The target is the glutamate-rich protein GrpB from Bacilli: MTRKITVVPPQKSWAKQYEQEKIRLKEIFTRQIIDIHHIGSTAIKNCQSKPVIDILLVVKEIQSVDMHNQEMQKNGYECLGENGISGRRFFSKGGDNRSHHLHVFQEGNPEIHRHLLFRNFMNSHLEEAIAYSQLKVELANKFAYDAESYSVGKDEFIKNIDQKAQKWYDKIR

The starting binder is a nanobody, numbered sequentially along its chain: QLQLVESGGGLVQAGGSMRLSCAASRNIINYGMGWHRQAPGKQRELVAKILGDSPRYADSVKGRFTISRDNTKNTVYLQMNSLKVEDTAVYYCAAVNVFTFELYWGQGTQVTVSS

Predicted starting complex, target first:
């Protein structure tokens, strides 16, 4: 059963879906939370995306997150550990009908800056958001049932944006 | 409201060393910290910055200057070695909140390198 890759126009409901899940996550992680953010393509204006809400959760100590895995599972999350990024805890909600991705990092982890910088850069640079949106639409059409090729097709663009965003940050900060 | 206070500046001979300190009024673990400088008649330029434990340097100071942070003391340092006359400037501590990107500046400390 290969899932079709669907990229849709920005939805106003995405911000509300983030806020609703934020409430649930605060109840699970309680006092461990330092901060929480809407990230990824659904947090970028003028960018088409898969309708999956990416959430960044910042905690005091990353090892403490593992104590919540059973409660996360009861709330519909699959616990995927680091899932390729050292020092992360990654959770996916919704199974075959993905609704949320949760990225958990300990405060001080540079991945926090990278994710927030990407979002803020793209929201400040309309032409780059449109270019990314167009690329995703093209990749979804070309690789509608090939998630790996779709993901690989975005990698170079994302790396270039991270570099541009860092240069932009350095000039204004 | 983050406040930053620099110290350690002064007069030093070329080839000498000096360490600047920047004391923050709050915990700095969730801030990117940095040093900038402004020489007379020039624009303020980046000298060094540190995010977490990952420092970056301007080309003009690489290999001579070292930025470091002590989160337990809410302090960031700039160790300046092999100082040159062209390093003469007012040095400013800067902090950027990782979550909001809000930027804070210190008042600056004068570093004067004499030949």
């Amino acid at each position: 059963m290969t899932r079709k890759i669907t990229v849709v126009p920005p939805q106003k409901s995405w911000a509300k879906q983030y806020e609703q899940e934020k409430i649930r996550l605060k109840e699970i992680f309680t006092r461990q939370i330092i901060d929480i953010h809407h990230i990824g393509s659904t947090a970028i204006k003028n960018c088409q995306s898969k309708p999956v809400i990416d959430i960044l959760l910042v905690v005091k100590e990353i090892q403490s997150v593992d104590m919540h895995n059973q409660e996360m599972q009861k709330n519909g999350y699959e616990c995927l550990g680091e899932n390729g990024i050292s020092g992360r805890r990654f959770f996916s909600k919704g199974g075959d009908n993905r609704s949320h991705h949760l990225h958990v990092f300990q405060e001080g982890n540079p991945e926090i800056h990278r994710h927030l910088l990407f979002r803020n850069f793209m929201n400040s640079h309309l032409e780059e958001a449109i270019a990314y949106s167009q690329l995703k639409v093209e990749l979804a059409n070309k690789f509608a049932y090939d998630a790996e090729s779709y993901s690989v097709g975005k990698d170079e663009f994302i790396k270039n944006i991270d570099q541009k965003a860092q240069k932009w940050y350095d000039k204004i900060r | 409201q983050l406040q930053l206070v620099e110290s350690g500046g002064g007069l030093v001979q070329a080839g000498g060393s000096m360490r600047l300190s920047c004391a923050a009024s709050r915990n700095i673990i969730n801030y990117g910290m940095g040093w900038h400088r402004q020489a007379p008649g020039k624009q303020r330029e980046l000298v060094a910055k540190i995010l977490g434990d990952s420092p970056r340097y301007a080309d003009s100071v690489k290999g001579r200057f070292t930025i470091s942070r002590d989160n337990t003391k809410n302090t960031v340092y700039l160790q300046m070695n092999s100082l040159k006359v062209e390093d003469t400037a007012v040095y400013y501590c800067a902090a950027v909140n990782v979550f909001t990107f809000e930027l804070y500046w210190g008042q600056g400390t004068q570093v004067t390198v004499s030949s």

All structures and binding outcomes described here are computed, and none has been measured.

Design 1 applies p.Arg56Tyr + p.Phe99Arg + p.Leu103Ile to the starting binder, the initial working design. Binder Arg56 in CDR2 forms a salt bridge with target Asp170. In CDR3, Phe99 lies against target Ile34, Asp35, His37, Val58 and Ile112, and Leu103 against target Arg173. For predicted binding, the combination is very harmful. The variant cannot be placed reliably, plausibly because it removes an ion pair and brings charge into a partly hydrophobic patch.

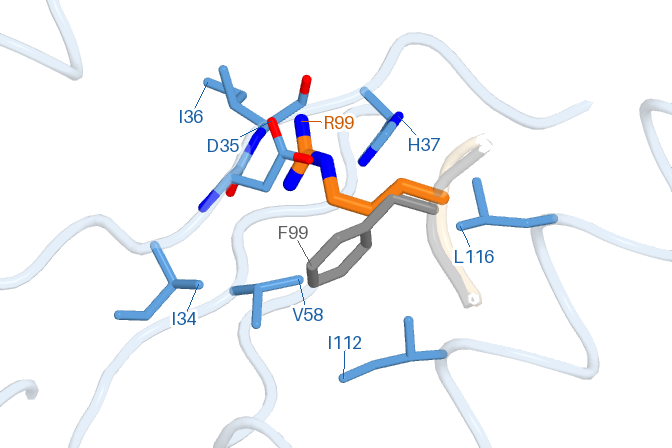
Substitution p.Phe99Arg is overlaid on the earlier pose, with the old side chain gray, the new one orange and target residues, including Ile34, Val58 and Ile112, blue. In every panel, a dashed line is a polar contact in that particular model; the text counts only contacts that most of the models share.

Design 2 carries p.Gly32Asp + p.Glu102Lys + p.Leu103Ile. Binder Gly32 in CDR1 and Glu102 in CDR3 have no persistent target contacts, while Leu103 meets target Arg173. The set appears to impair modelled binding severely. No dependable complex emerges, and the known contacts say little about why, although altered charges and the loss of a flexible glycine could reshape the loops.

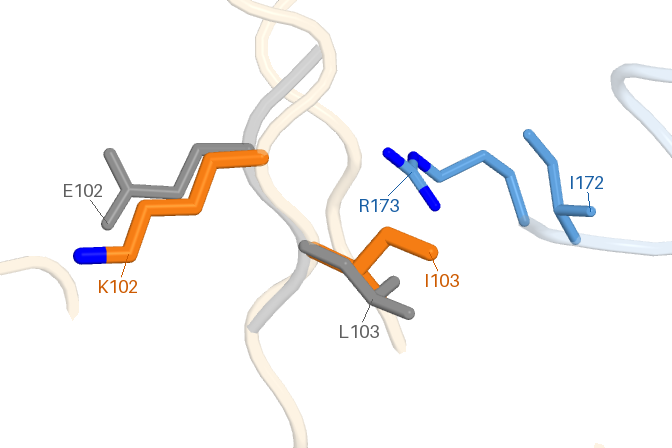
Substitutions p.Glu102Lys + p.Leu103Ile are overlaid on the earlier pose beside target Ile172 and Arg173.

Design 3 introduces p.Val96Tyr + p.Leu103Tyr in CDR3. Both original residues touch target Arg173, and Val96 also touches target Tyr169. Applied to the working design, the pair strongly disfavors predicted binding. The binding geometry is uncertain, but two large rings may crowd a space that suits compact aliphatic side chains.

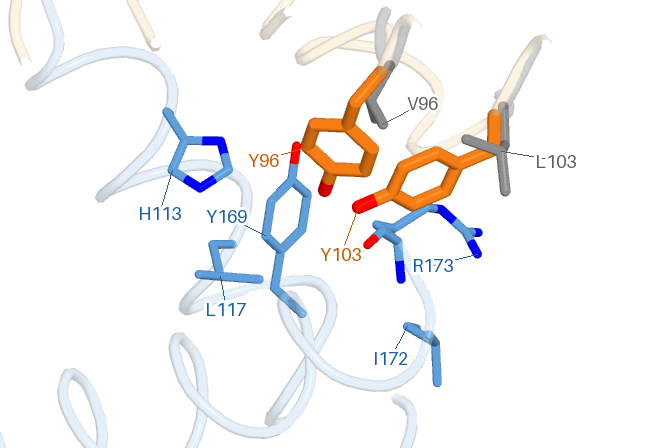
Substitutions p.Val96Tyr + p.Leu103Tyr are overlaid on the earlier pose near target Tyr169 and Arg173.

Design 4 combines p.Arg56Lys + p.Val96Ile, changing the residues that pair with target Asp170 and rest on target Tyr169 and Arg173, respectively. For computed binding, these conservative substitutions are very harmful, leaving no trustworthy pose. Lysine keeps the charge but lacks arginine's reach and paired hydrogen bonds, while isoleucine adds bulk. Either difference could be responsible.

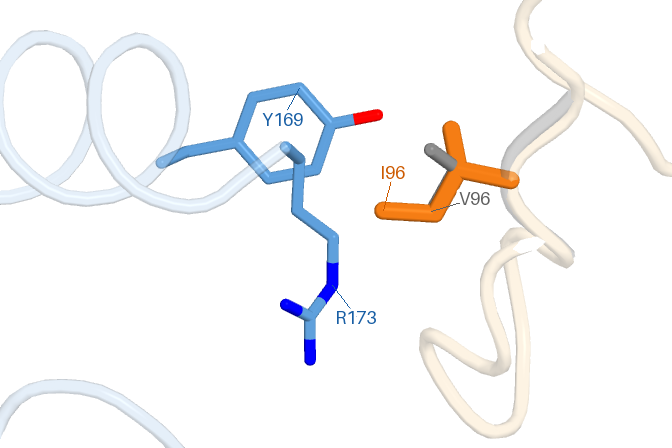
Substitution p.Val96Ile is overlaid on the earlier pose with target Tyr169 and Arg173.

Design 5 contains p.Ile29His + p.Phe101Leu. Binder Ile29 in CDR1 leans on target Glu107, and Phe101 in CDR3 sits against the target's helical residues Leu116, Leu117 and Tyr169. The pair appears to weaken predicted binding greatly. No clear placement results. Leucine may cover the helices less well than a ring, although the more polar residue at 29 could also contribute.

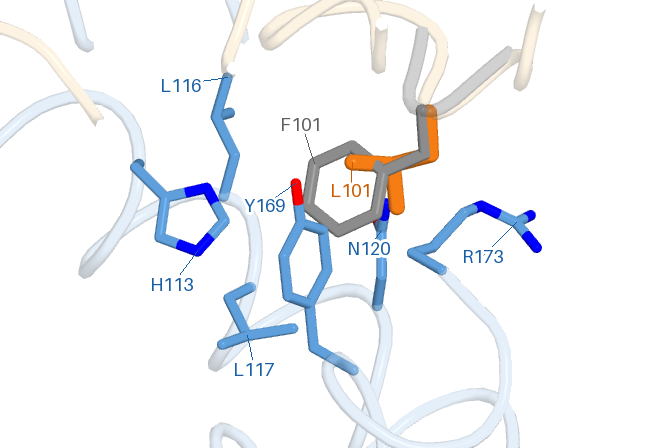
Substitution p.Phe101Leu is overlaid on the earlier pose among target Leu116, Leu117 and Tyr169.

Design 6 makes p.Val96Ser + p.Phe101Tyr. Both original residues touch target Tyr169, with the valine also reaching target Arg173 and the phenylalanine target Leu116 and Leu117. Applied to the working design, the pair favors predicted binding and is carried forward. The pose shifts, with binder Ser96 retaining only the Arg173 contact. Binder Tyr101 lies against target Asn120, Tyr169 and Ile172, hydrogen-bonds to Asn120 and makes a backbone hydrogen bond to Arg173. These polar contacts may explain the gain, but neither substitution is isolated.

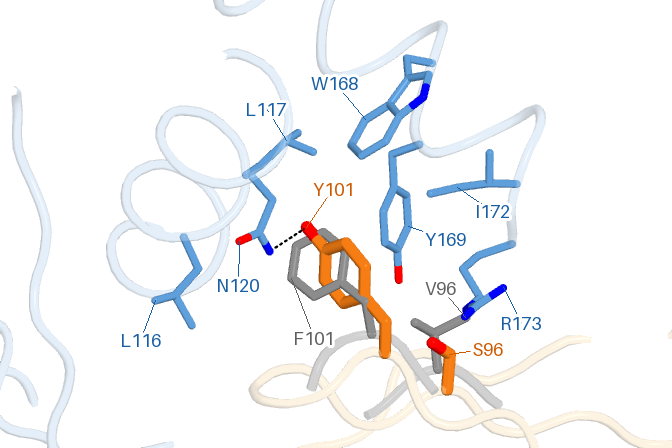
Substitutions p.Val96Ser + p.Phe101Tyr are shown with target Asn120, Tyr169, Ile172 and Arg173.

Design 7 adds p.Leu51Ile + p.Arg56His in CDR2, where Leu51 touches target His113 and Arg56 pairs with target Asp170. For modelled binding, the change is very harmful. The binder moves, leaving Ile51 grazing target Asp35 and His37 and His56 scarcely reaching target Lys26. Binder Tyr101 also stops packing against target Asn120. Histidine, short and mostly neutral, probably cannot replace the lost salt bridge.

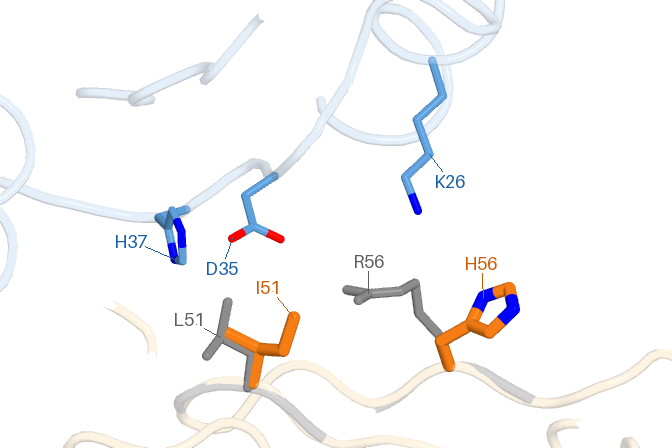
Substitutions p.Leu51Ile + p.Arg56His are shown near target Lys26, Asp35 and His37, with the previous binder overlaid on the new pose.

Design 8 carries p.Asn30Phe + p.Ser96Thr + p.Tyr101Phe. Binder Asn30 in CDR1 hydrogen-bonds to target Glu107, Ser96 touches target Arg173, and Tyr101 hydrogen-bonds to target Asn120. The set appears to impair computed binding severely, and the complex is poorly defined. Since the starting binder accommodates Phe101, suspicion falls more on the other substitutions or their combination, particularly the loss of a polar side chain at 30.

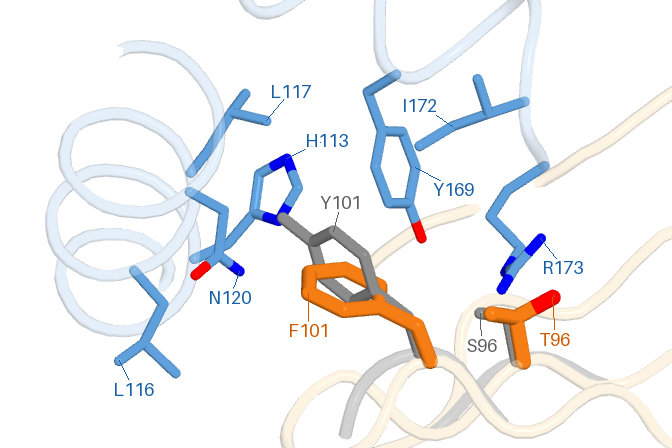
Substitutions p.Ser96Thr + p.Tyr101Phe are overlaid on the earlier pose near target Asn120, Tyr169 and Arg173.

Design 9 pairs p.Arg56Lys + p.Tyr101Leu, altering the salt bridge to target Asp170 and the ring against target Asn120, Tyr169 and Ile172. Applied to the working design, it strongly disfavors predicted binding. No reliable arrangement is found. Leucine offers neither a flat face nor a hydroxyl, which may compound the shorter reach of lysine.

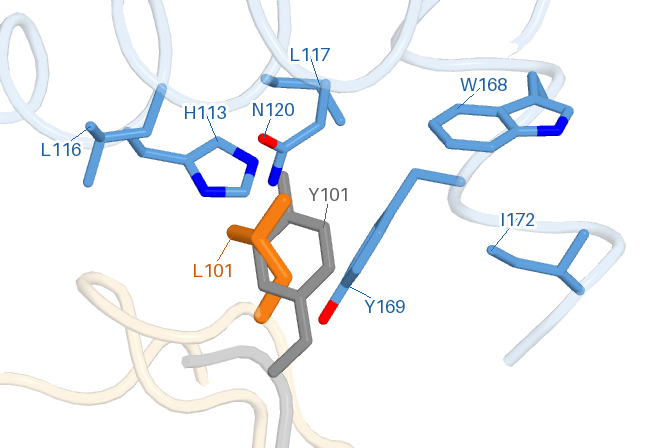
Substitution p.Tyr101Leu is shown with target Leu117, Asn120, Tyr169 and Ile172.

Design 10 uses p.Arg56Lys + p.Phe99Tyr. The arginine pairs with target Asp170, and the phenylalanine covers the patch around target Ile34, Val58 and Ile112. For predicted binding, the pair is highly detrimental, with no settled pose. Burying a hydroxyl could be costly, but Lys56 also occurs in designs 4 and 9 and might account for the loss alone.

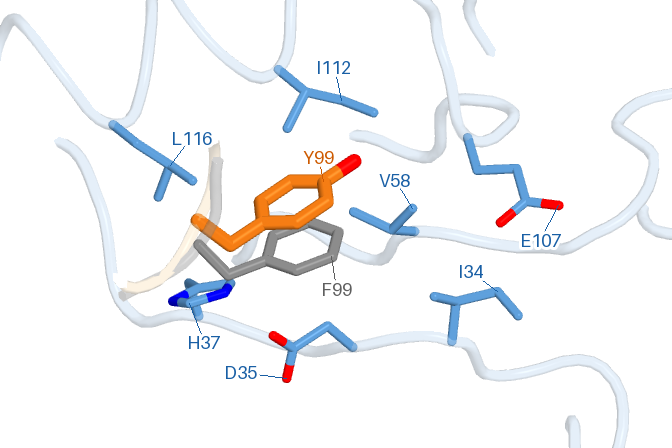
Substitution p.Phe99Tyr is overlaid on the earlier pose among target Ile34, Val58 and Ile112.

Design 11 introduces p.Ile29Leu + p.Lys49Arg + p.Tyr101Ile. Binder Ile29 touches target Glu107 and Gly108, and Tyr101 bonds to target Asn120. Lys49 in CDR2 forms a salt bridge with target Asp170 and a hydrogen bond to the backbone of target Arg173. The set appears to reduce modelled binding sharply. New contacts cannot be assigned, but removing the ring at 101 is the largest chemical change and a plausible cause.

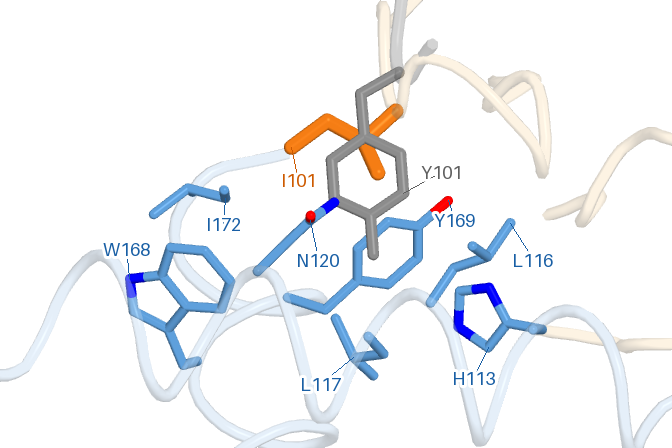
Substitution p.Tyr101Ile is shown with target Asn120, Trp168 and Tyr169.

Design 12 contains p.Asn30Arg + p.Tyr101Lys, replacing the hydrogen-bond partners of target Glu107 and Asn120. Applied to the working design, the pair heavily disfavors computed binding, and the binder's position is unresolved. Although arginine could in principle pair with the glutamate, lysine probably fits poorly against the largely nonpolar helical surface.

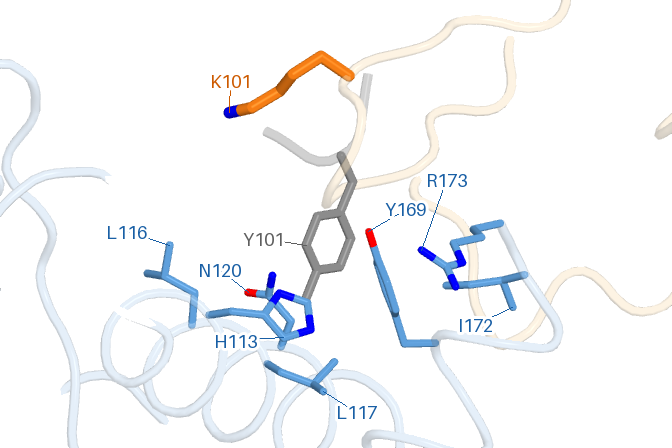
Substitution p.Tyr101Lys is shown with target Leu116, Leu117, Asn120 and Tyr169.

Design 13 makes p.Gly52Tyr + p.Asn97Ser + p.Tyr101Phe. Gly52 in CDR2 and Asn97 in CDR3 have no lasting target contacts, whereas binder Tyr101 engages target Asn120, Tyr169, Ile172 and Arg173. For predicted binding, the set is beneficial, and this becomes the working design.

Binder Tyr52 now covers target Gly108, Asn109, Pro110 and His113 and hydrogen-bonds to the Asn109 backbone, while binder Ser97 remains unengaged. Binder Phe101 loses the hydrogen bond to target Asn120 but nestles among His113, Leu117, Asn120, Trp168 and Tyr169, keeping its backbone bond to Arg173. Binder Lys49 gains a hydrogen bond to the target Asp170 backbone, and binder Val98 reaches target His113. The surface added by Tyr52 is a likely contributor, although its effect is not isolated.

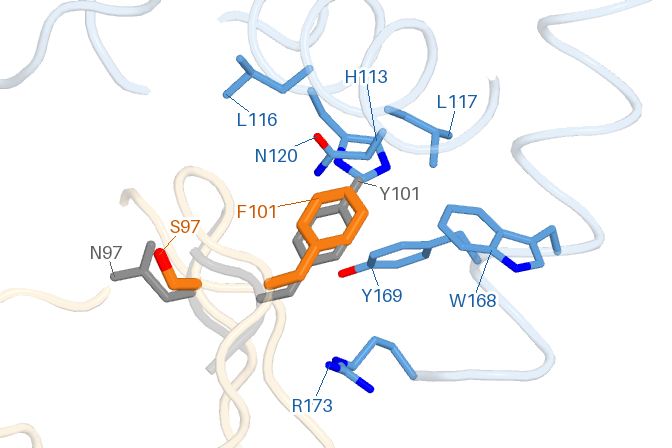
Substitutions p.Asn97Ser + p.Tyr101Phe are shown with target His113, Leu117, Trp168 and Tyr169.

Design 14 adds p.Ile29Thr + p.Ser96Tyr. The isoleucine rests on target Glu107 and Gly108, and the serine on target Arg173. The pair appears to impair predicted binding greatly. Thr29 keeps only the Glu107 contact, Tyr96 meets target Tyr169 and Arg173, and binder Phe101 gains target Leu116. However, binder Tyr52 loses its bond to target Asn109 and its contact with target His113, suggesting that bulk at 96 or reduced packing at 29 disturbs the wider fit.

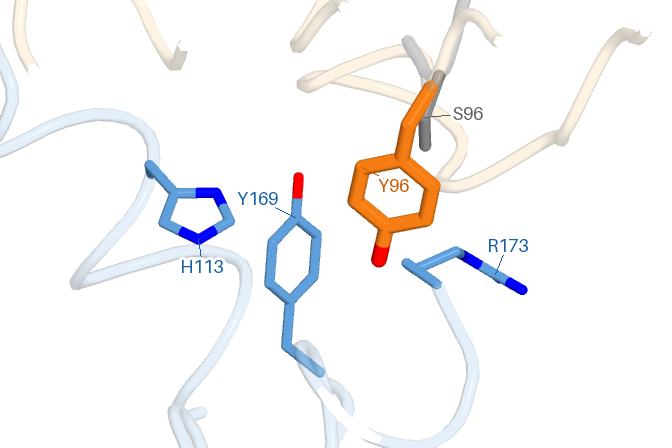
Substitution p.Ser96Tyr is shown with target His113, Tyr169 and Arg173.

Design 15 combines p.Lys49Thr + p.Phe99Leu. The lysine bonds to target Asp170 and Arg173, and the phenylalanine touches target Ile34, Asp35, Val58 and Ile112. Applied to the working design, the pair disfavors modelled binding. Thr49 touches and hydrogen-bonds to Arg173 but forms no salt bridge, and Leu99 reaches only Asp35. Binder Ser96 leaves target Arg173, while binder Phe101 gains target Leu116 but loses its Asn120 packing and Arg173 bond. Both replacements seem too small for their sites.

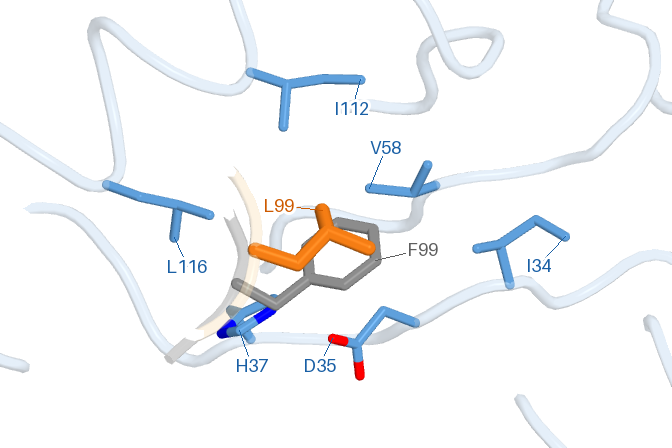
Substitution p.Phe99Leu is shown with target Ile34, Asp35, Val58 and Ile112.

Design 16 carries p.Phe99Tyr + p.Phe101His, changing the rings that face the target's Ile34 patch and its helices. For computed binding, the pair is very harmful. Tyr99 trades target Ile34 for His37. His101 hydrogen-bonds to target Asn120 and retains Leu117 and Tyr169, but loses His113, Trp168 and the Arg173 bond. The added polar contact apparently fails to repay the lost packing.

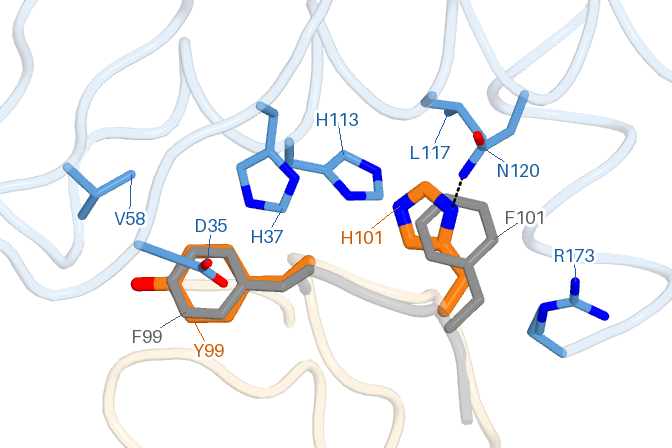
Substitutions p.Phe99Tyr + p.Phe101His are shown with target His37, Val58, Leu117 and Asn120.

Design 17 introduces p.Arg56Trp + p.Ser96Gln + p.Phe99Glu, at positions contacting target Asp170, Arg173 and the Ile34 patch, respectively. The set appears to damage predicted binding severely, and no credible pose remains. Tryptophan cannot form the salt bridge, and glutamate would probably be unfavorable among hydrophobic residues beside target Asp35.

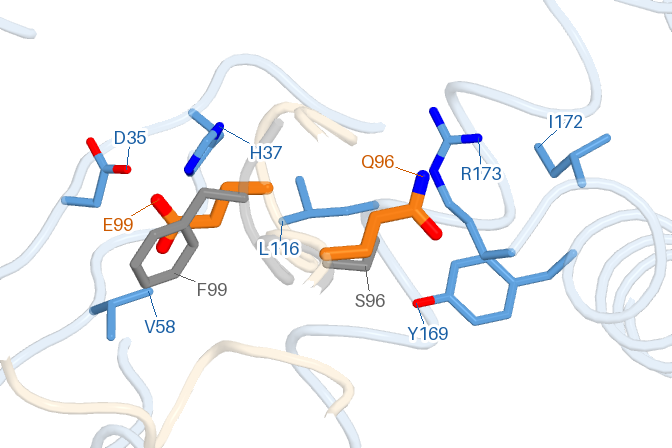
Substitutions p.Ser96Gln + p.Phe99Glu are overlaid on the earlier pose near target Asp35, Val58, Tyr169 and Arg173.

Design 18 makes p.Asn30Asp + p.Ser96Val. The asparagine hydrogen-bonds to target Glu107, and the serine touches target Arg173. Applied to the working design, the pair favors predicted binding and is retained. Asp30 lies against Glu107 despite their like charges and hydrogen-bonds to the target Gly108 backbone. Val96 touches target Tyr169 and Arg173, and binder Val98 gains target Ile112, although binder Tyr52 loses its bond to target Asn109. The added packing and new hydrogen bond may outweigh these costs, but the two substitutions cannot be credited separately.

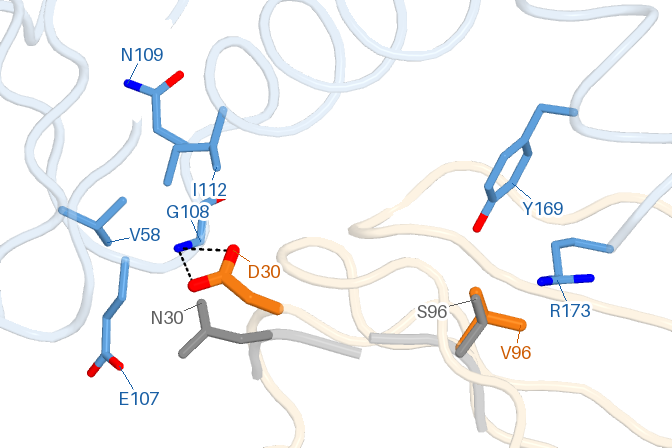
Substitutions p.Asn30Asp + p.Ser96Val are shown with target Glu107, Gly108, Tyr169 and Arg173.

Design 18 is the best overall, with a confidently modelled interface and far better predicted binding than the starting binder. Positions 96 and 101 have returned to their starting residues, so the net change is p.Asn30Asp + p.Gly52Tyr + p.Asn97Ser.

Its sequence is: QLQLVESGGGLVQAGGSMRLSCAASRNIIDYGMGWHRQAPGKQRELVAKILYDSPRYADSVKGRFTISRDNTKNTVYLQMNSLKVEDTAVYYCAAVSVFTFELYWGQGTQVTVSS

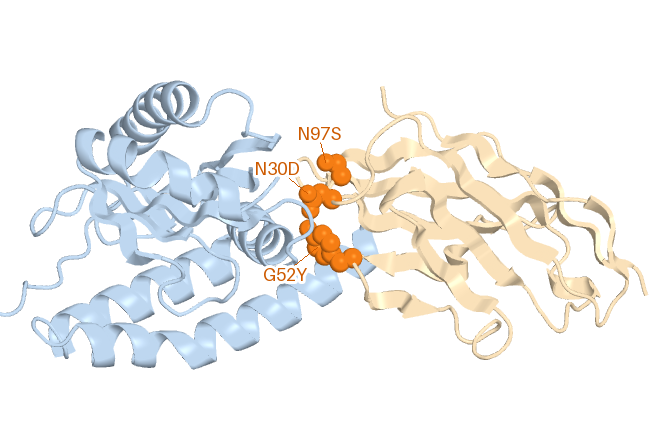
The whole complex shows the target in pale blue and the binder in pale orange, with side chains that differ from the start as orange spheres.

The predictions favor a binder that presents two aromatic CDR3 side chains to GrpB. Phenylalanine at 99 suits the patch formed by target Ile34, Asp35, Val58 and Ile112, while phenylalanine or tyrosine at 101 suits the helical surface around target Asn120 and Tyr169. Binder Lys49 and Arg56 supply positive charge to target Asp170. Binder Ile29, a small polar residue at 30 and Tyr52 cover the target loop from Glu107 to Asn109. Binder Leu51, Val98, Leu103 and a compact valine or serine at 96 complete the packing.

The predictions disfavor designs that replace Arg56, even with lysine, or that place a charged, smaller or hydroxyl-bearing residue at 99. They likewise disfavor aliphatic residues, lysine or histidine at 101, and bulky residues at 96. Because every design changes several positions together, these preferences are inferences from recurring patterns.